Designing a minibinder against a BIG2 domain-containing protein

The target is a BIG2 domain-containing protein from Blautia obeum, and the sequence used here may be just one domain of it. Its binding site is a surface of strands and neighboring loops, rich in lysine and arginine, with serines and threonines among them.

Target sequence: MEKRFDVNMKKIPLKVKQSVTLKTPLKWVSINNCKSGNKKIATVTKNGKVKGIRAGKTYITVTLSNGCTGKIPVTVQKGNVRASRLTLNAKKINLKRKRSFTLKPSLFPITAREKITYKSSNTKIATVNKNGRIVAKKAGTVTIRVTAGKAKARCKVTVKK

The binder has 66 residues and meets the site with two helices.

Starting binder sequence: DAELAELKRLRDALDDIMDLIEYILERAEEAGLSPEEVAALDRIEDRAWEAYMRVERRIERLERAQ

Here is the predicted structure of the unmutated complex.
């Protein structure tokens, strides 16, 4: 059993009224207790559900079942949290003609909310719709670029006969 | 065709540049990059994508003419 402090967010940006649940990645360790530094700014349940109340800054103090304690800074803001990073369920795929694959983006921080857009480098080889569904058209290679605000990721597609 | 082969190498180089920028941006906070440095890398990546698209269109035109 590891004796260290670790949770799934090192800082917690939130929109007003947005919630996020803290989790520890440590095996066989759970969150025992959480306290907000200022409940007028952000609240937290004992199991780690943090809710933004009013714009401002505070901390959540987390105690893990291994006895480790940490403070996680919270910033609550009026506007949506911007994405700094975007990942995809695939960076490279092979498709036969007429087959499809749906990209599933994940934004970070996990509280980020952005419009997600998709672009094919060559729609004659493969298309992508607004929901991330790639359809193979013609043998060749093509890149699908996915954008969420400033966050970007690409998927490279090889289409086979 | 020497021109087509050179364009494909350029497309690949632009792809590599974007991969490196994304690698750096994923680690920007850890590496201590300033907000200004992050913004500059974002802009460079956008420009690289625009160039990539232009090169791809030129490759397509040459391939169609063959």
């Amino acid at each position: 059993m590891e004796k260290r402090f670790d949770v799934n967010m090192k800082k917690i940006p939130l929109k007003v009224k947005q919630s996020v649940t803290l989790k520890t990645p440590l095996k066989w360790v759970s969150i025992n207790n959480c306290k907000s530094g200022n409940k007028k700014i952000a609240t937290v349940t004992k199991n780690g559900k943090v809710k933004g109340i009013r714009a401002g800054k505070t901390y959540i103090t987390v105690t893990l079942s291994n006895g480790c304690t940490g403070k996680i800074p919270v910033t609550v803001q009026k506007g949506n949290v911007r994405a700094s990073r975007l990942t995809l369920n695939a960076k490279k795929i092979n498709l036969k003609r007429k087959r499809s694959f749906t990209l599933k983006p994940s934004l970070f921080p996990i509280t980020a909310r952005e419009k997600i857009t998709y672009k094919s480098s060559n729609t004659k080889i493969a298309t992508v719709n607004k929901n991330g569904r790639i359809v193979a058209k013609k043998a060749g290679t093509v890149t699908i670029r996915v954008t969420a605000g400033k966050a970007k990721a690409r998927c490279k597609v090889t289409v086979k006969k | 065709d020497a021109e087509l082969a050179e364009l494909k190498r350029l497309r690949d180089a632009l792809d590599d540049i974007m991969d490196l920028i994304e690698y750096i941006l994923e680690r920007a906070e850890e590496a201590g990059l300033s907000p200004e440095e992050v913004a500059a890398l974002d802009r460079i990546e956008d420009r690289a994508w625009e160039a990539y698209m232009r090169v791809e269109r030129r490759i397509e035109r040459l391939e169609r003419a063959q």

All structures and binding outcomes described here come from computation, not from measurement.

At the start, D15, M18, D19 and E22 of the binder's first helix gather around the target's R154. On the second helix, D42, E45 and D46 pair with the target's K152, while W49 and Y52 rest on its T143. Each variant makes one change to the current lead, which is initially the starting design.

What happens when D19T replaces an acid on the binder's first helix? The change is predicted to be beneficial. D19 forms salt bridges with the target's R154 and K156, whereas threonine hydrogen bonds to R154. Elsewhere, the binder's R57 gains a hydrogen bond to the backbone of the target's S121. Giving up salt bridges on so positive a surface looks costly, but the neighboring acids may supply enough charge, letting a small polar group serve better here. D19T is carried forward.

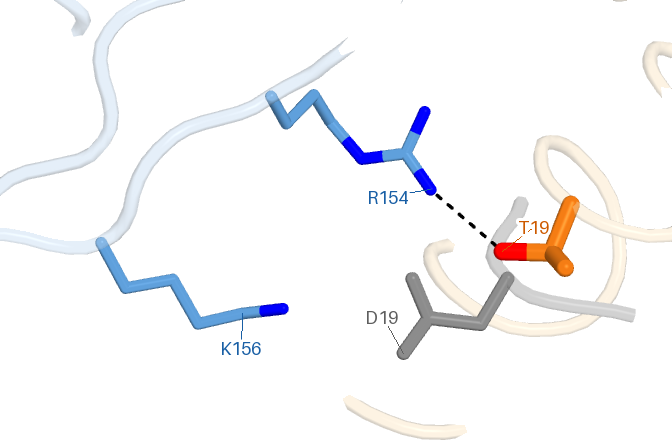
D19T beside the target's R154 and K156, with the old side chain in gray, the new one in orange and target residues in blue. Throughout, dashed lines are the polar contacts of just the one model drawn; the discussion ignores those that don't recur across predictions.

How does E60H fare, toward the end of the second helix? It is predicted to be beneficial. In the current lead, E60 lies against the target's I125, and histidine does the same. A largely uncharged ring may be a better neighbor for isoleucine than a carboxylate, though the contacts alone do not explain the gain. E60H joins D19T in the current lead.

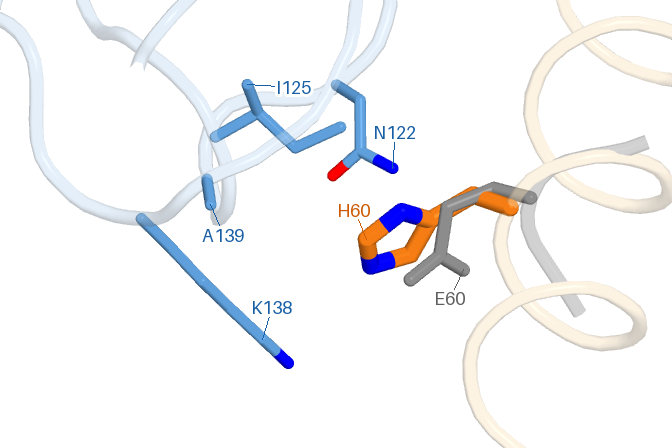
E60H with the target's N122, I125, K138 and A139.

Does A2R, at the beginning of the first helix, make a difference? The predicted effect is neutral. Neither alanine nor arginine keeps a steady contact with the target, so the added charge probably lies too far from the site to matter. A2 stays.

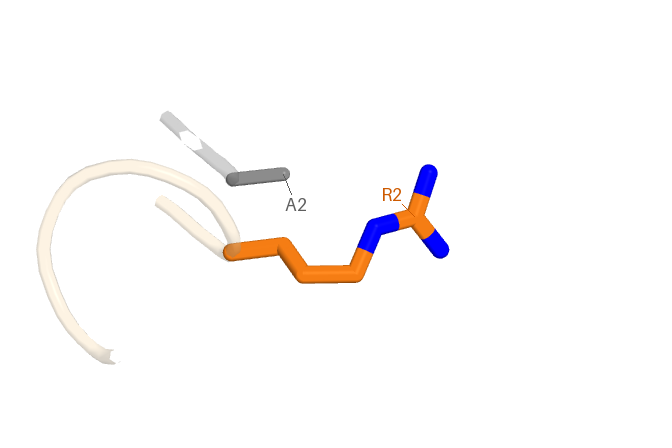
A2R, with no target residue close enough to be drawn.

What about V38Q, early in the second helix? This change is predicted to be neutral. Valine rests against the target's K150, while the longer, polar glutamine only grazes it. That contact apparently contributes little, and the current lead keeps V38.

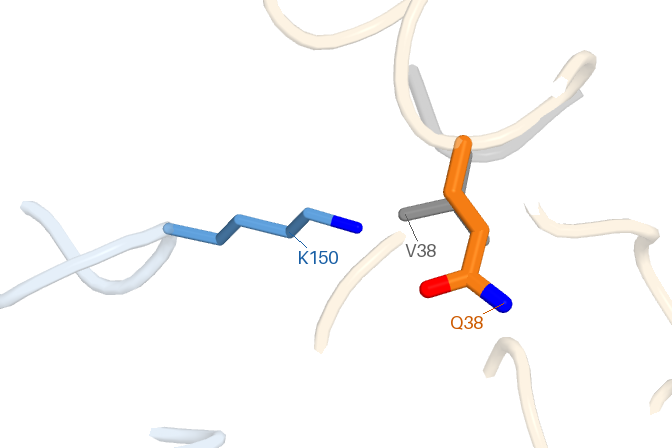
V38Q next to the target's K150.

What follows when E22D shortens an acid on the first helix by one carbon? The result is predicted to be strongly deleterious. E22 forms a salt bridge with the target's R154 and also lies against K152. Aspartate keeps the bridge but loses the K152 contact. Charge alone is therefore not enough: the reach of glutamate seems to matter, and aspartate's weaker preference for helices may add to the cost. E22 remains.

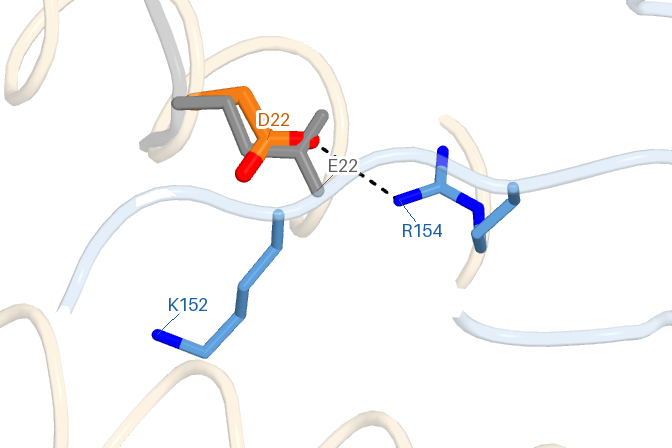
E22D with the target's K152 and R154.

And what of the same shortening on the second helix, E56D? Here the prediction is neutral. E56 hydrogen bonds to the target's S121 and T143 and touches V142, while aspartate retains only the bond to S121. The other contacts appear dispensable, a reminder that one substitution can have different consequences in different surroundings. E56 is kept.

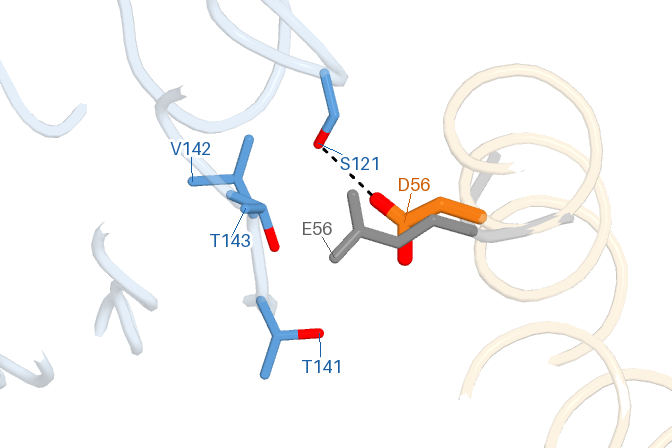
E56D among the target's S121, T141, V142 and T143.

What does an aromatic ring do on the second helix, in D42F? It is predicted to be highly deleterious. The salt bridge from D42 to the target's K152 disappears, and phenylalanine settles against K150 instead. The binder also loses the contacts of V38 with K150 and of R57 with the target's N122. The ring probably cannot repay the lost charge pairing, and it may shift the helix as well. D42 stays.

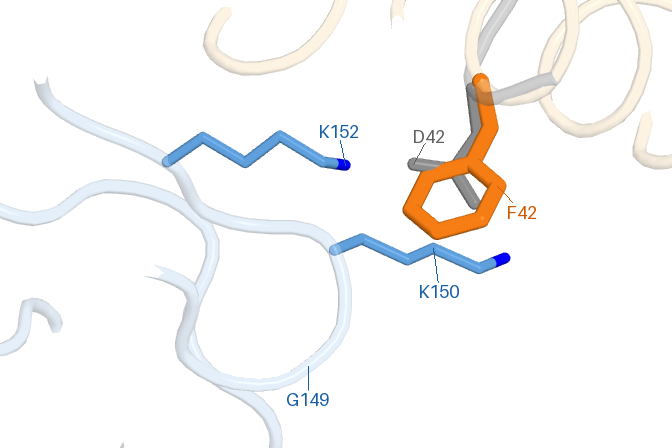
D42F near the target's G149, K150 and K152.

How does the binder respond when E29K reverses a charge late in the first helix? A large deleterious effect is predicted. E29 only brushes the target's K11 in the current lead, and lysine makes no steady contact at all. So faint a contact hardly explains the loss, but charges act at a distance, and a lysine may be repelled by this positive surface. The variant is set aside.

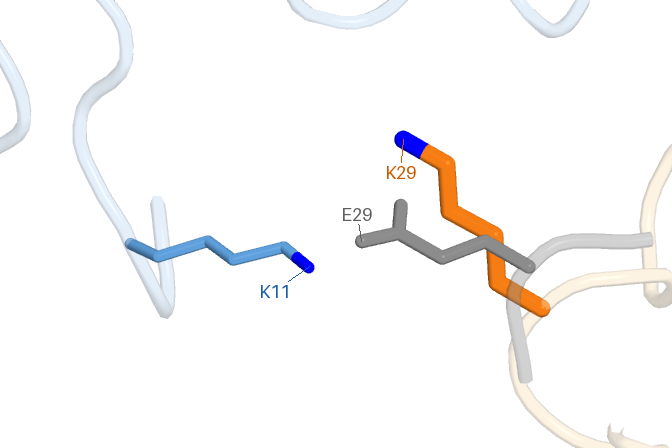
E29K and the target's K11.

What comes of adding an acid to the first helix with M18D? This is predicted to be severely deleterious. M18 lies against the target's R154, and with aspartate the binder can no longer be placed on the target with confidence. An acid near an arginine sounds attractive, but arginine also has a hydrocarbon stem and a flat face, which methionine can cover. Losing that nonpolar cover is a plausible cause. M18 is retained.

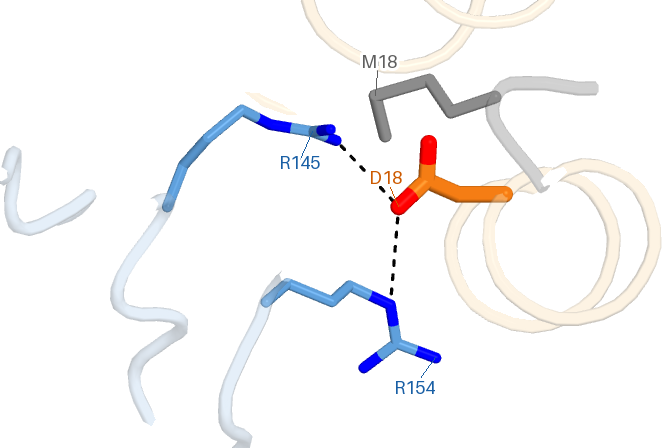
M18D with the target's R145 and R154.

Does R64W, near the binder's C terminus, alter the picture? It is predicted to be neutral. R64 sits against the target's K138, placing like charges together, while tryptophan lies on A139 and G140 instead. Relieving that repulsion brings no clear gain, perhaps because this end of the helix is peripheral and exposed to water. R64 stays.

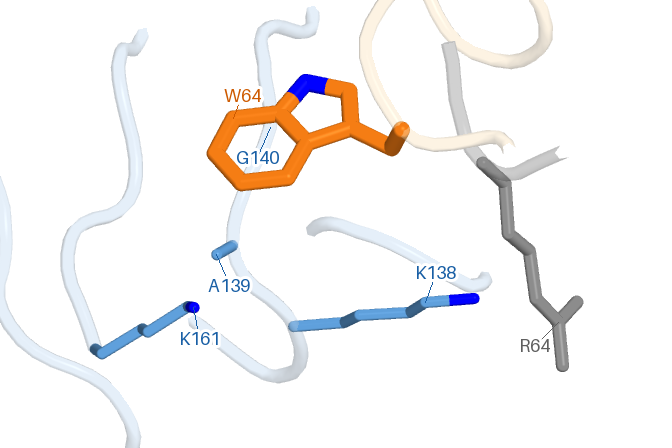
R64W near the target's K138, A139, G140 and K161.

What if W49Y exchanges one aromatic residue for another in the middle of the second helix? The exchange is predicted to be strongly deleterious. W49 spreads across the target's K119, S121, T143, R145 and R154, and the tyrosine variant yields no reliable binding arrangement. Tryptophan's broad double ring suits a patch lined by long, positive side chains, and the smaller ring likely cannot span it. The current lead keeps W49.

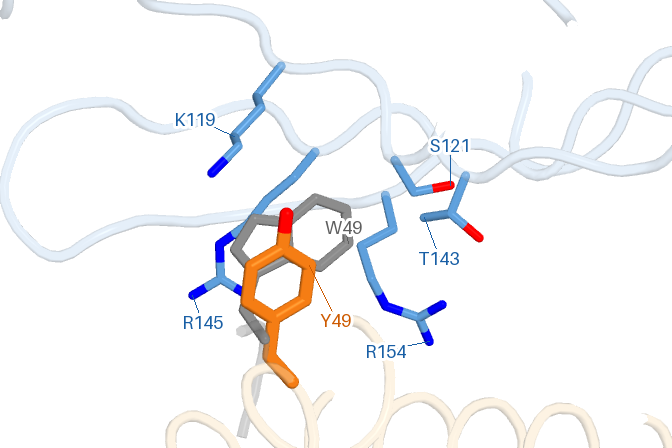
W49Y amid the target's K119, S121, T143, R145 and R154.

How does D46L, one helical turn earlier, turn out? The prediction is markedly deleterious. D46 forms a salt bridge with the target's R145, which leucine scarcely reaches, and the binder's V38 loses its contact with K150. As at position 42, a hydrophobic side chain seems a poor substitute for an acid facing a positive partner. D46 remains.

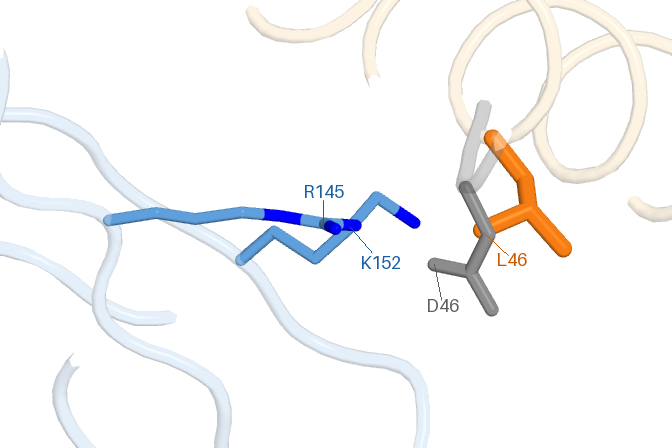
D46L with the target's R145 and K152.

What happens at position 29 with the uncharged amide of E29Q? This change is predicted to be deleterious, though less so than E29K. Glutamate's light touch on the target's K11 gives way to no lasting contact. Since glutamine has nearly the same shape, the order of the variants points to charge: negative is favored, neutral costs something, and positive costs much more. E29 is kept.

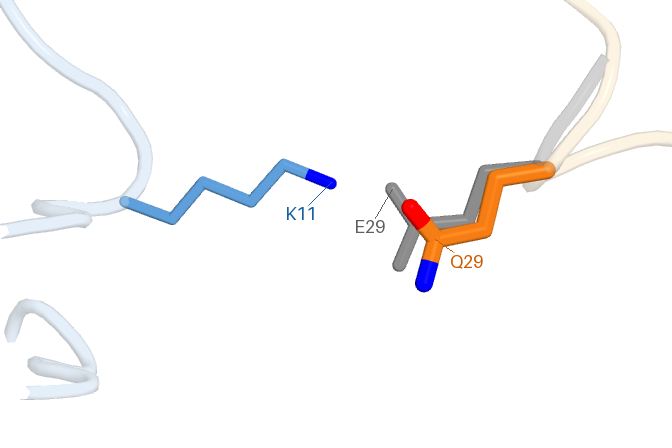
E29Q and the target's K11.

What does trimming a side chain on the second helix do in M53A? It is predicted to be beneficial. M53 lies against the target's K119 and S121, while alanine touches only S121. The binder's E50 now forms a salt bridge with K119, which suggests that methionine was standing between the lysine and an acidic partner. M53A is carried forward alongside D19T and E60H.

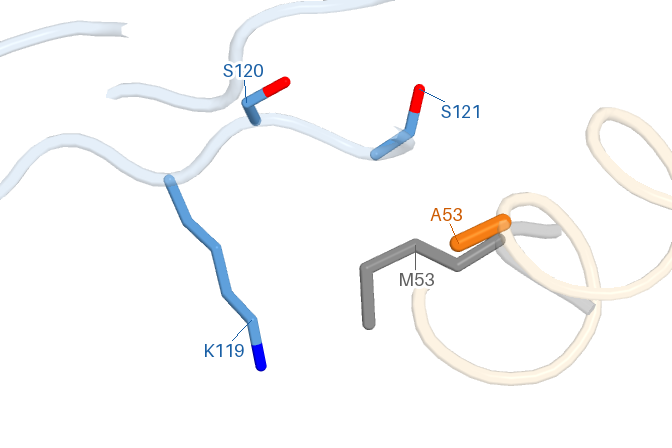
M53A beside the target's K119, S120 and S121.

How does the smaller, branched side chain of L25V fare on the first helix? Its effect is predicted to be neutral. Leucine and valine both only skim the target's K150. Elsewhere, the binder's E26 gains a contact with the target's S84, and its E45 a salt bridge with R154, but these bring no clear net advantage. L25 stays.

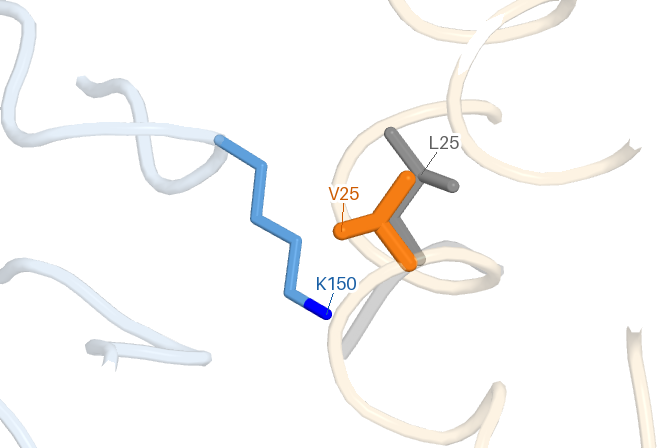
L25V next to the target's K150.

What happens when Y52Q swaps a ring on the second helix for a flexible amide? It is predicted to be strongly deleterious. Y52 both rests on the target's T143 and hydrogen bonds to it, whereas glutamine bonds to R145 instead. Salt bridges from the binder's D15, E29 and E50 to the target's K156, K11 and K119, respectively, also vanish. Such scattered losses suggest that tyrosine helps seat the whole binder. Y52 is retained.

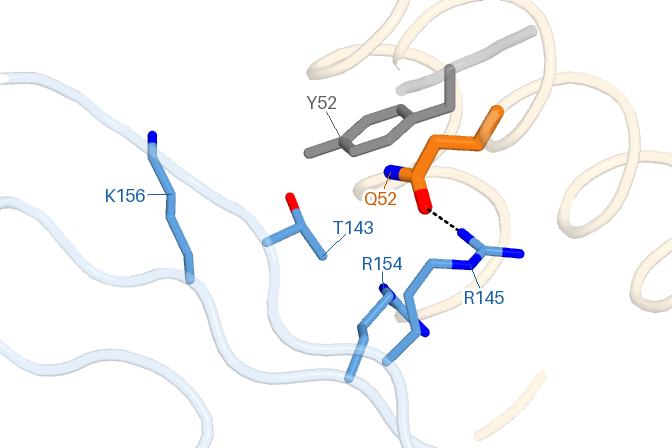
Y52Q with the target's T143, R145, R154 and K156.

The best design overall combines D19T, E60H and M53A. It is predicted to be far better than the starting design, and its interface is modelled with confidence.

Final binder sequence: DAELAELKRLRDALDDIMTLIEYILERAEEAGLSPEEVAALDRIEDRAWEAYARVERRIHRLERAQ

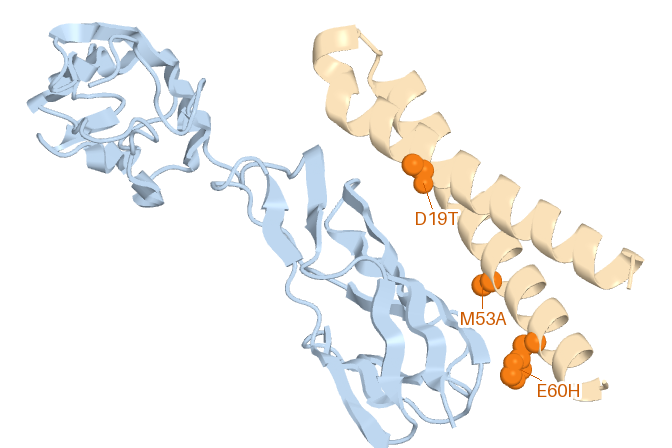
The whole final complex, with the target in pale blue, the binder in pale orange and the side chains that differ from the start as orange spheres.

What, then, does this target want from a binder? The predictions favor a nonpolar and aromatic center: methionine at binder position 18 against the target's R154, tryptophan at 49 across T143, R145 and R154, and tyrosine at 52 on T143. Around it they favor acids facing the target's positive residues, with the longer glutamate at 22 for R154 and K152, aspartates at 42 and 46 for K152 and R145, and glutamate at 29 near K11.

More acid or more bulk is not always preferred. Threonine at binder position 19 and histidine at 60 are favored over acids, and alanine at 53 appears to leave room for the binder's E50 to reach the target's K119. Positions 2, 25, 38, 56 and 64 tolerate the substitutions tried. The predictions argue against shrinking the central aromatics, putting aspartate at 18 or 22, replacing the acids at 42 and 46 with hydrophobic residues, and removing or reversing the charge at 29.